The starting design is a 120-residue nanobody directed at squamosa promoter-binding protein 15 from Catenulispora, or possibly one domain of it. All structures and binding effects described here are computational predictions, not measurements.

Target: MSHLTDIMVSVGFPDQPTVEALSRWIDEEAPVRGVGGPVEGRWVGNLAETTGPRTQWGGGKAPGCVVFAGTLNHVDIGGLLAHIASVQWRAPEVLQVFVLDEYDTVFQVWMFQDGRLCPMIGPRAEPPARQA

Starting design: QVQLQESGGGLVQPGGSLRLSCAASGSTGTGIFQGWYRQDPGKGRELVALIYHSGYTKYAGSVKGRFTISRDNAKNTVYLEMSSLKPEDTAVYYCNAAFRDSGGVFYAFWGQGTQVTVSS

Predicted starting complex, target first:
């Protein structure tokens, strides 16, 4: 039985090698949901670059970002995000991680703020909980 | 604030053993993983061993069978038992831990590093 999660990671150009390393880590070592670590024989998927030369209109300007994306099967989303938070990014301030689990309707966005990877709440965020 | 303190490094002869400790103080969330990386001068940090909250452990191929990672939850401490040490194991060893707080924020901490030297 599958459980799919769509992932996009957008980084600044200096982090091209960093996001490539993340893609390799996902391919080889991503944690499996319910287990909390990688499982031999349980491949969750990988991410591929989407912002290459074939997607440009042909002008001479460099892209503003590098985007890797893919659909992962049974990934432990918390373990994935913890790993991303532990990576030494060259430009963390422009890094965005988009997560769409199959039970959700829209991507949730994670960005660094003050060295921490924080969920970003969109315009339709719920009011704060009433506690006391 | 979580702070990580490493100890147990030092000078040892080839074939010897060391035990590294990494004690975490403070707590602001749920631990995800803890472990050890090492770094040679002029190179990036490489994974040595990780232990996930689930108890799952992962080792670099170069240390598998010689190193053992374990966790004592009562002391908030992760240990790396190193045996059959080789000159190639000489490095600064860094403790690393990642956490998630109640607001869903993820963050990671690094220790200051402890030197391990195998009869250089």

Residues are numbered sequentially along each chain, not by an antibody scheme. The binder's CDR1 rests on the target helix bearing Ala82 and His83. CDR2 lies along the target loop from Val35 to Pro38 and reaches Glu29, while CDR3 spans the Ala82 helix and the strands bearing Trp110 and Arg116.

Each design makes one substitution in the parent, the best binder so far, which is replaced only when a design improves on it.

## Ile32Arg

Ile32 in CDR1 packs against the target's Ala82. In the Ile32Arg variant, predicted binding is much weaker than in the parent. No reliable pose emerges, probably because a long, charged side chain suits this small nonpolar contact poorly.

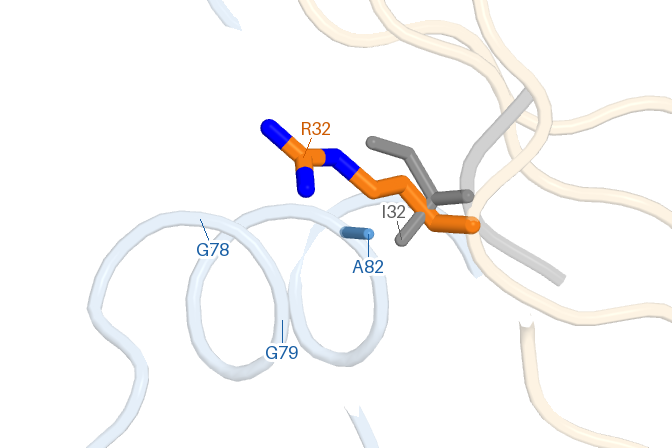
Ile32Arg beside Gly78, Gly79 and Ala82, with the old side chain gray, the new one orange and target residues blue. In every panel, a dashed line is a polar contact in that particular model; the description keeps to bonds found in a majority of the models.

## Phe33Tyr

Phe33 in CDR1 lies against the target's Ala82 and His83. With Phe33Tyr, predicted binding goes down sharply, and the binder's placement becomes uncertain. The only addition is a hydroxyl, which may lack room or a hydrogen-bond partner against the helix.

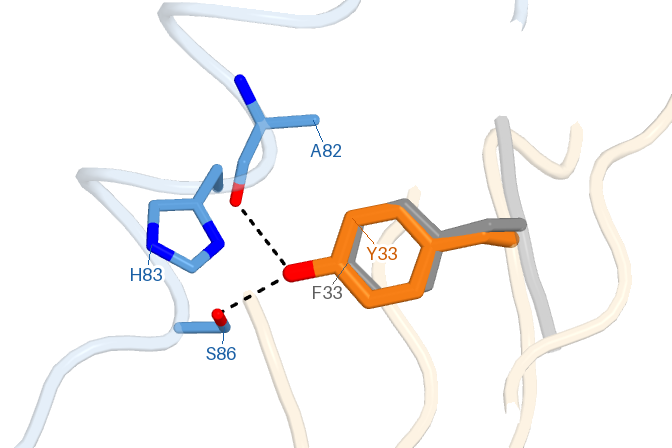
Phe33Tyr with the target's Ala82, His83 and Ser86.

## Lys58Leu

Lys58 in CDR2 forms a salt bridge with the target's Glu29. Calculations indicate that Lys58Leu disfavors complex formation. Leucine packs against Glu29 and Pro38, and the binder's Tyr56 picks up the target's Val35, but this packing apparently cannot replace the charge pair.

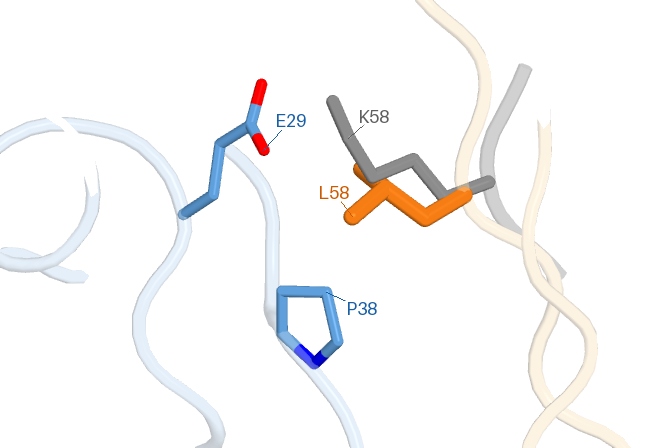
Lys58Leu with the target's Glu29 and Pro38.

## Ala98Arg

Ala98 in CDR3 touches the target's Ala82. Under Ala98Arg, the modelled affinity moves steeply downward, and no dependable complex is found. Two alanines in contact suggest a close approach with little space for arginine.

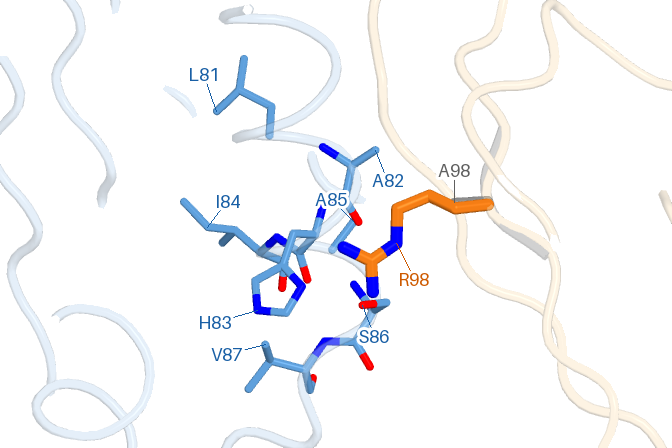
Ala98Arg laid onto the parent's pose, beside target residues Leu81 to Val87.

## Tyr52Leu

Tyr52 in CDR2 covers the target's Gly36, Gly37 and Pro38. The Tyr52Leu variant is predicted to bind more weakly than the parent. Leucine keeps only the Gly36 contact. Glycines leave the backbone exposed, and a flat ring probably covers it better than a branched chain does.

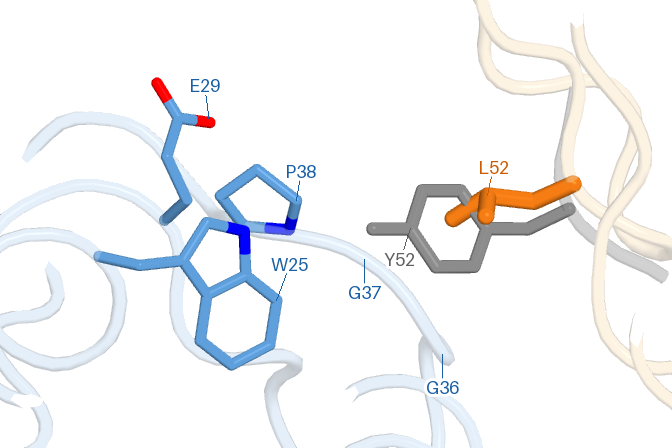
Tyr52Leu with the target's Trp25, Glu29 and Gly36 to Pro38.

## Tyr107Lys

Tyr107 in CDR3 packs against the target's Arg116. With Tyr107Lys, computed binding drops a long way, leaving no trustworthy pose. Repulsion between the new positive charge and Arg116 is a likely cause.

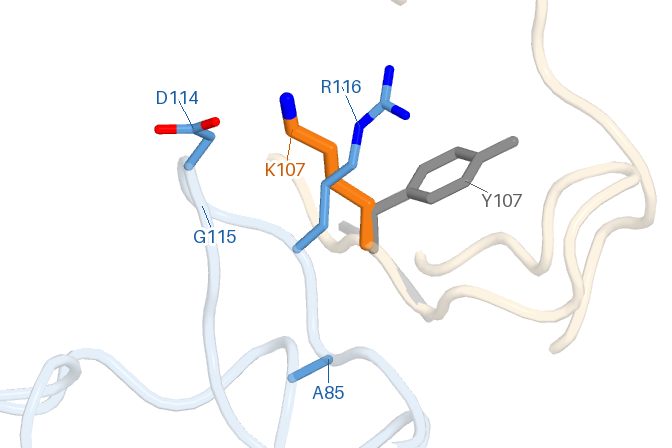
Tyr107Lys with the target's Ala85, Asp114, Gly115 and Arg116.

## Lys58His

This design also replaces the lysine paired with the target's Glu29. Calculations indicate that Lys58His works against complex formation. Histidine touches Glu29 and hydrogen-bonds to it, but is shorter and mostly uncharged. As with leucine, the lost salt bridge seems to be the cost.

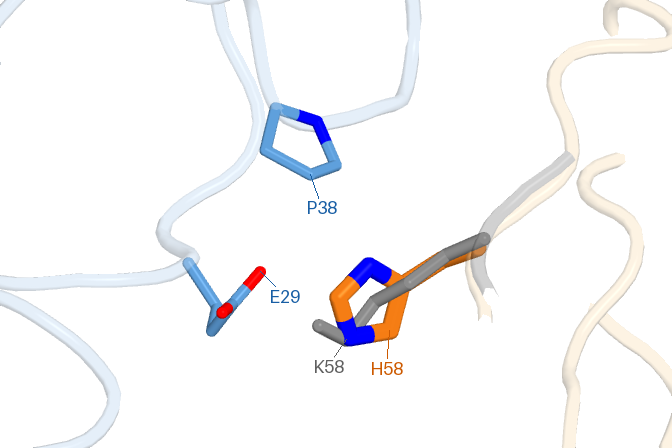
Lys58His with the target's Glu29 and Pro38.

## Ser54Asp

Ser54 in CDR2 hydrogen-bonds to the backbone of the target's Val35. Under Ser54Asp, predicted affinity falls steeply, and the model cannot settle on a binding position. Unlike a hydroxyl, a carboxylate cannot donate a hydrogen bond, and it may be repelled by the loop's carbonyl oxygens.

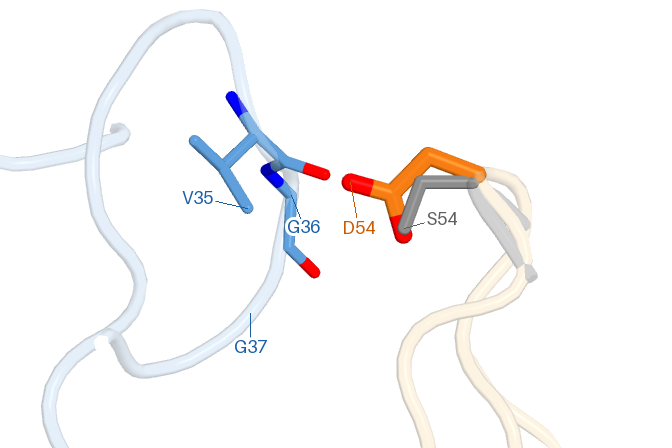
Ser54Asp laid onto the parent's pose, beside the target's Val35, Gly36 and Gly37.

## Tyr107Ser

This design changes the tyrosine resting on the target's Arg116 to serine. In the Tyr107Ser variant, predicted binding is stronger than in the parent. Serine still touches Arg116, and the backbone of the binder's Gly104 gains a hydrogen bond to the target's Trp110. A small, neutral residue may let CDR3 settle against the strands without the repulsion suspected for lysine. This design becomes the parent.

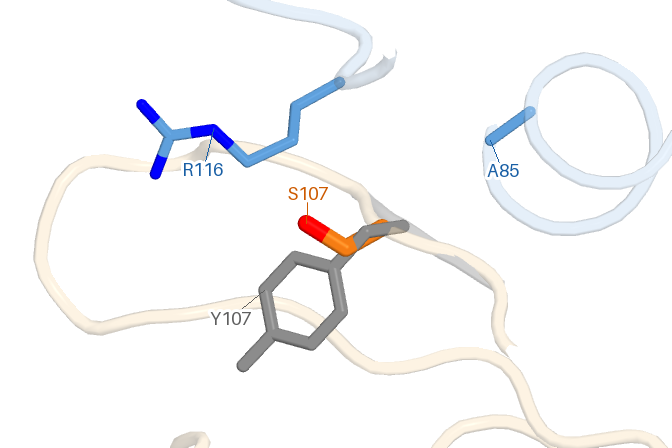
Tyr107Ser with the target's Ala85 and Arg116.

## Arg100Tyr

Arg100 in CDR3 has no lasting contact with the target. With Arg100Tyr, predicted binding goes down. Tyrosine finds no stable partner either, although the binder's Ser54 now touches the target's Gly36. The contacts do not explain the decline.

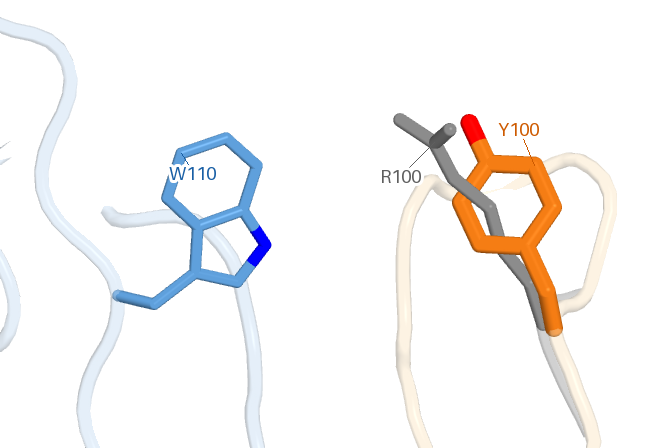
Arg100Tyr with the target's Trp110.

## Phe106Leu

Phe106 in CDR3 nestles among the target's Gly78, Leu81, Ala82 and Trp110, and forms a backbone-to-backbone hydrogen bond with Leu117. Calculations indicate that Phe106Leu strongly disfavors complex formation. The pose is no longer well defined, which suggests that leucine, though hydrophobic, underfills this pocket between helix and strands.

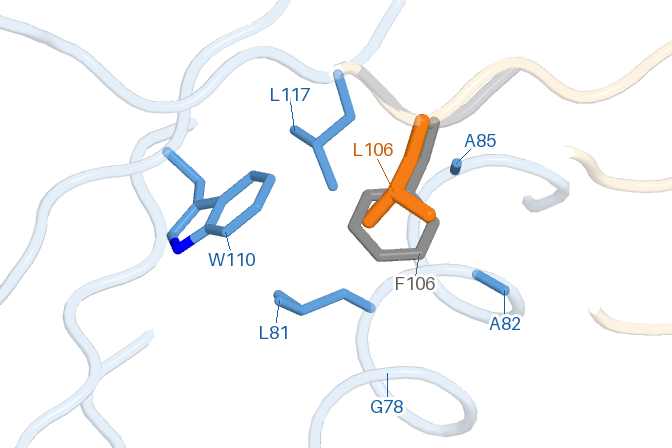
Phe106Leu with the target's Gly78, Leu81, Ala82, Ala85, Trp110 and Leu117.

## Tyr56Asn

Tyr56 in CDR2 packs against the target's Gly37 and Pro38 and hydrogen-bonds to the Pro38 backbone. Under Tyr56Asn, the modelled affinity moves sharply upward. Asparagine gives up those contacts and lies against Val35, as Ser54 now does too. The binder's His53 gains packing against the target's Gly36 and a hydrogen bond to Asp76. Removing the bulky ring probably lets CDR2 fit the loop more closely. This design becomes the parent.

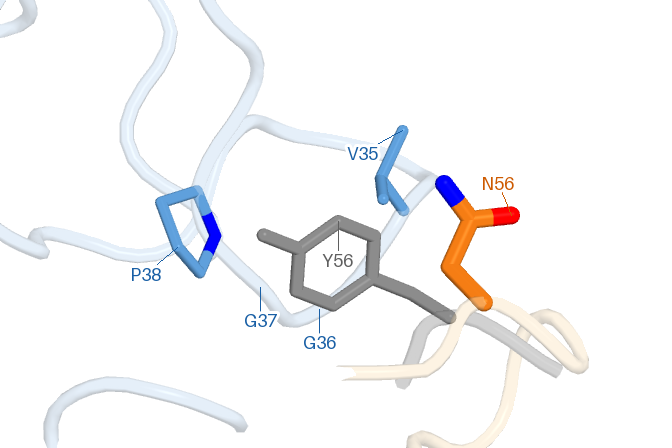
Tyr56Asn with target residues Val35 to Pro38.

## Ser54Thr

Ser54 now both touches the target's Val35 and hydrogen-bonds to its backbone. The Ser54Thr variant is predicted to bind more tightly than the parent. Threonine keeps both interactions, and the binder's Asn56 gains its own hydrogen bond to the Val35 backbone, while Tyr52 loses contact with the target's Pro38 and His53 with Gly36. Unlike aspartate, threonine preserves the hydroxyl, and its methyl may steady the local fit. This design becomes the parent.

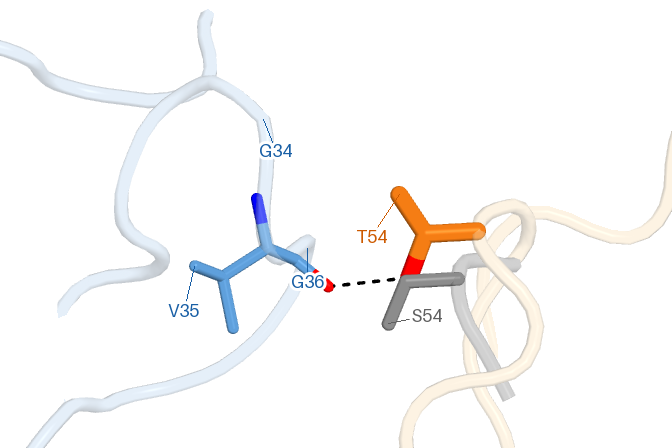
Ser54Thr with the target's Gly34, Val35 and Gly36.

## Phe106Trp

Tryptophan replaces the phenylalanine held among the target's Gly78, Leu81, Ala82 and Trp110. With Phe106Trp, computed binding goes down sharply, and no convincing pose remains. Since a smaller and a larger hydrophobic residue both fare badly, the pocket appears closely matched to a phenyl ring.

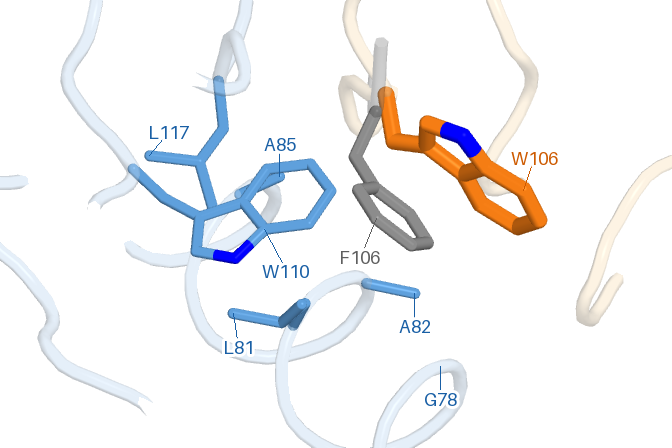
Phe106Trp laid onto the parent's pose, among the target's Gly78, Leu81, Ala82, Ala85, Trp110 and Leu117.

## Asp101Asn

In the parent, Asp101 in CDR3 forms a salt bridge with the target's Arg116. Calculations indicate that Asp101Asn makes complex formation less favorable. Asparagine only grazes Arg116, and a new contact between the binder's Arg100 and the target's Gln131 does not make up the difference. The two side chains are similar in shape, so the missing charge is the likely reason.

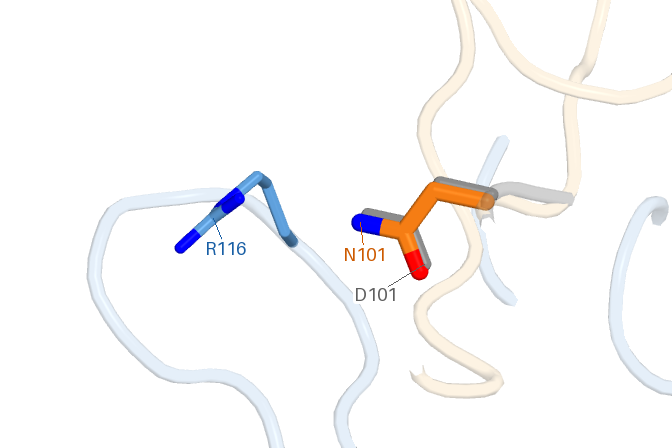
Asp101Asn with the target's Arg116.

## Ile32Gly

This design removes the isoleucine side chain that meets the target's Ala82. Under Ile32Gly, predicted affinity moves downward. Glycine hardly reaches Ala82, and the contact with the target's Pro38 passes from the binder's Lys58 to Tyr52. Together with the arginine result, this suggests that the position needs moderate nonpolar bulk.

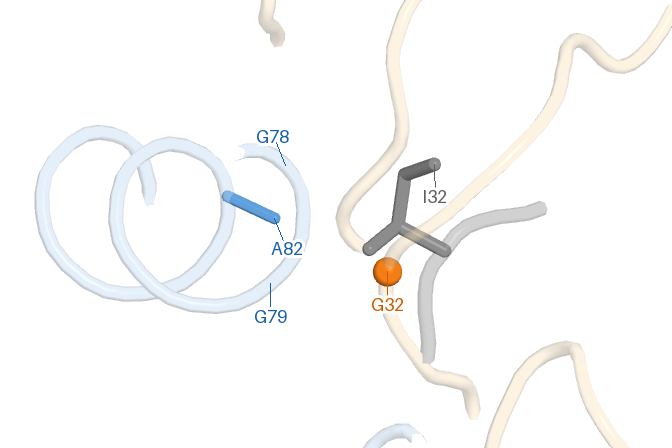
Ile32Gly with the target's Gly78, Gly79 and Ala82.

## Tyr52Asn

Tyr52 now covers the target's Gly36 and Gly37. In the Tyr52Asn variant, predicted binding is much weaker than in the parent. Asparagine touches Gly36 and hydrogen-bonds to its backbone, and Lys58 gains packing against the target's Glu29. However, His53 loses its hydrogen bond to the target's Asp76, and Thr54 and Asn56 stop packing against Val35. The ring, which leucine also lacks, probably both covers the glycines and positions the rest of CDR2.

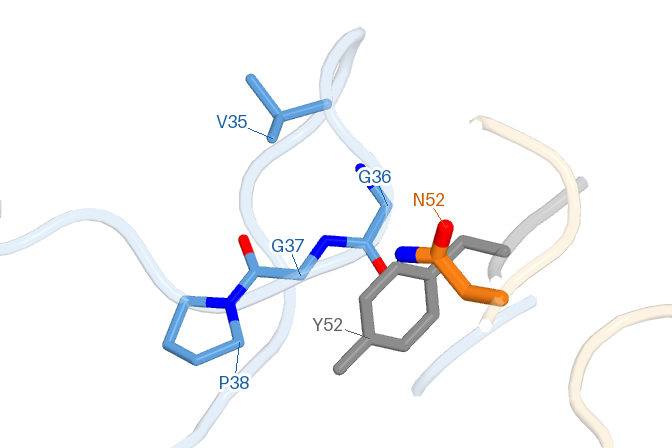
Tyr52Asn with target residues Val35 to Pro38.

## The final design and what the target favors

The best design carries Ser54Thr, Tyr56Asn and Tyr107Ser. It is predicted to bind much more strongly than the starting design, and its interface is modelled with confidence.

Final design: QVQLQESGGGLVQPGGSLRLSCAASGSTGTGIFQGWYRQDPGKGRELVALIYHTGNTKYAGSVKGRFTISRDNAKNTVYLEMSSLKPEDTAVYYCNAAFRDSGGVFSAFWGQGTQVTVSS

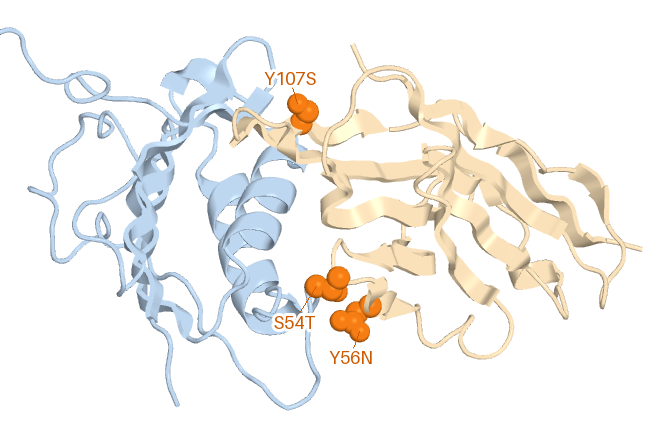
The final complex, with the target pale blue, the binder pale orange and the side chains that differ from the start as orange spheres.

Against the target's Ala82 helix, the predictions favor closely fitted nonpolar side chains on the binder: isoleucine at 32, phenylalanine at 33, alanine at 98 and phenylalanine at 106, in the pocket beside the target's Trp110. Along the Val35 loop, they favor a tyrosine ring at 52 over the glycines, with threonine at 54 and asparagine at 56 hydrogen-bonding to the backbone and His53 reaching the target's Asp76. They also favor keeping the salt bridges from the binder's Lys58 to Glu29 and from its Asp101 to Arg116, with a small, neutral serine at 107.

The predictions argue against arginine at 32 or 98, lysine at 107, aspartate at 54, a hydroxyl on the ring at 33, and any resizing of Phe106. Neutralizing either salt bridge or stripping the bulk from 32 or 52 also carries a predicted cost, as does tyrosine at 100. Elsewhere, a large contact residue can be worth shrinking: at 56 and 107, smaller polar side chains are favored over tyrosine, apparently because they let neighboring residues engage the target.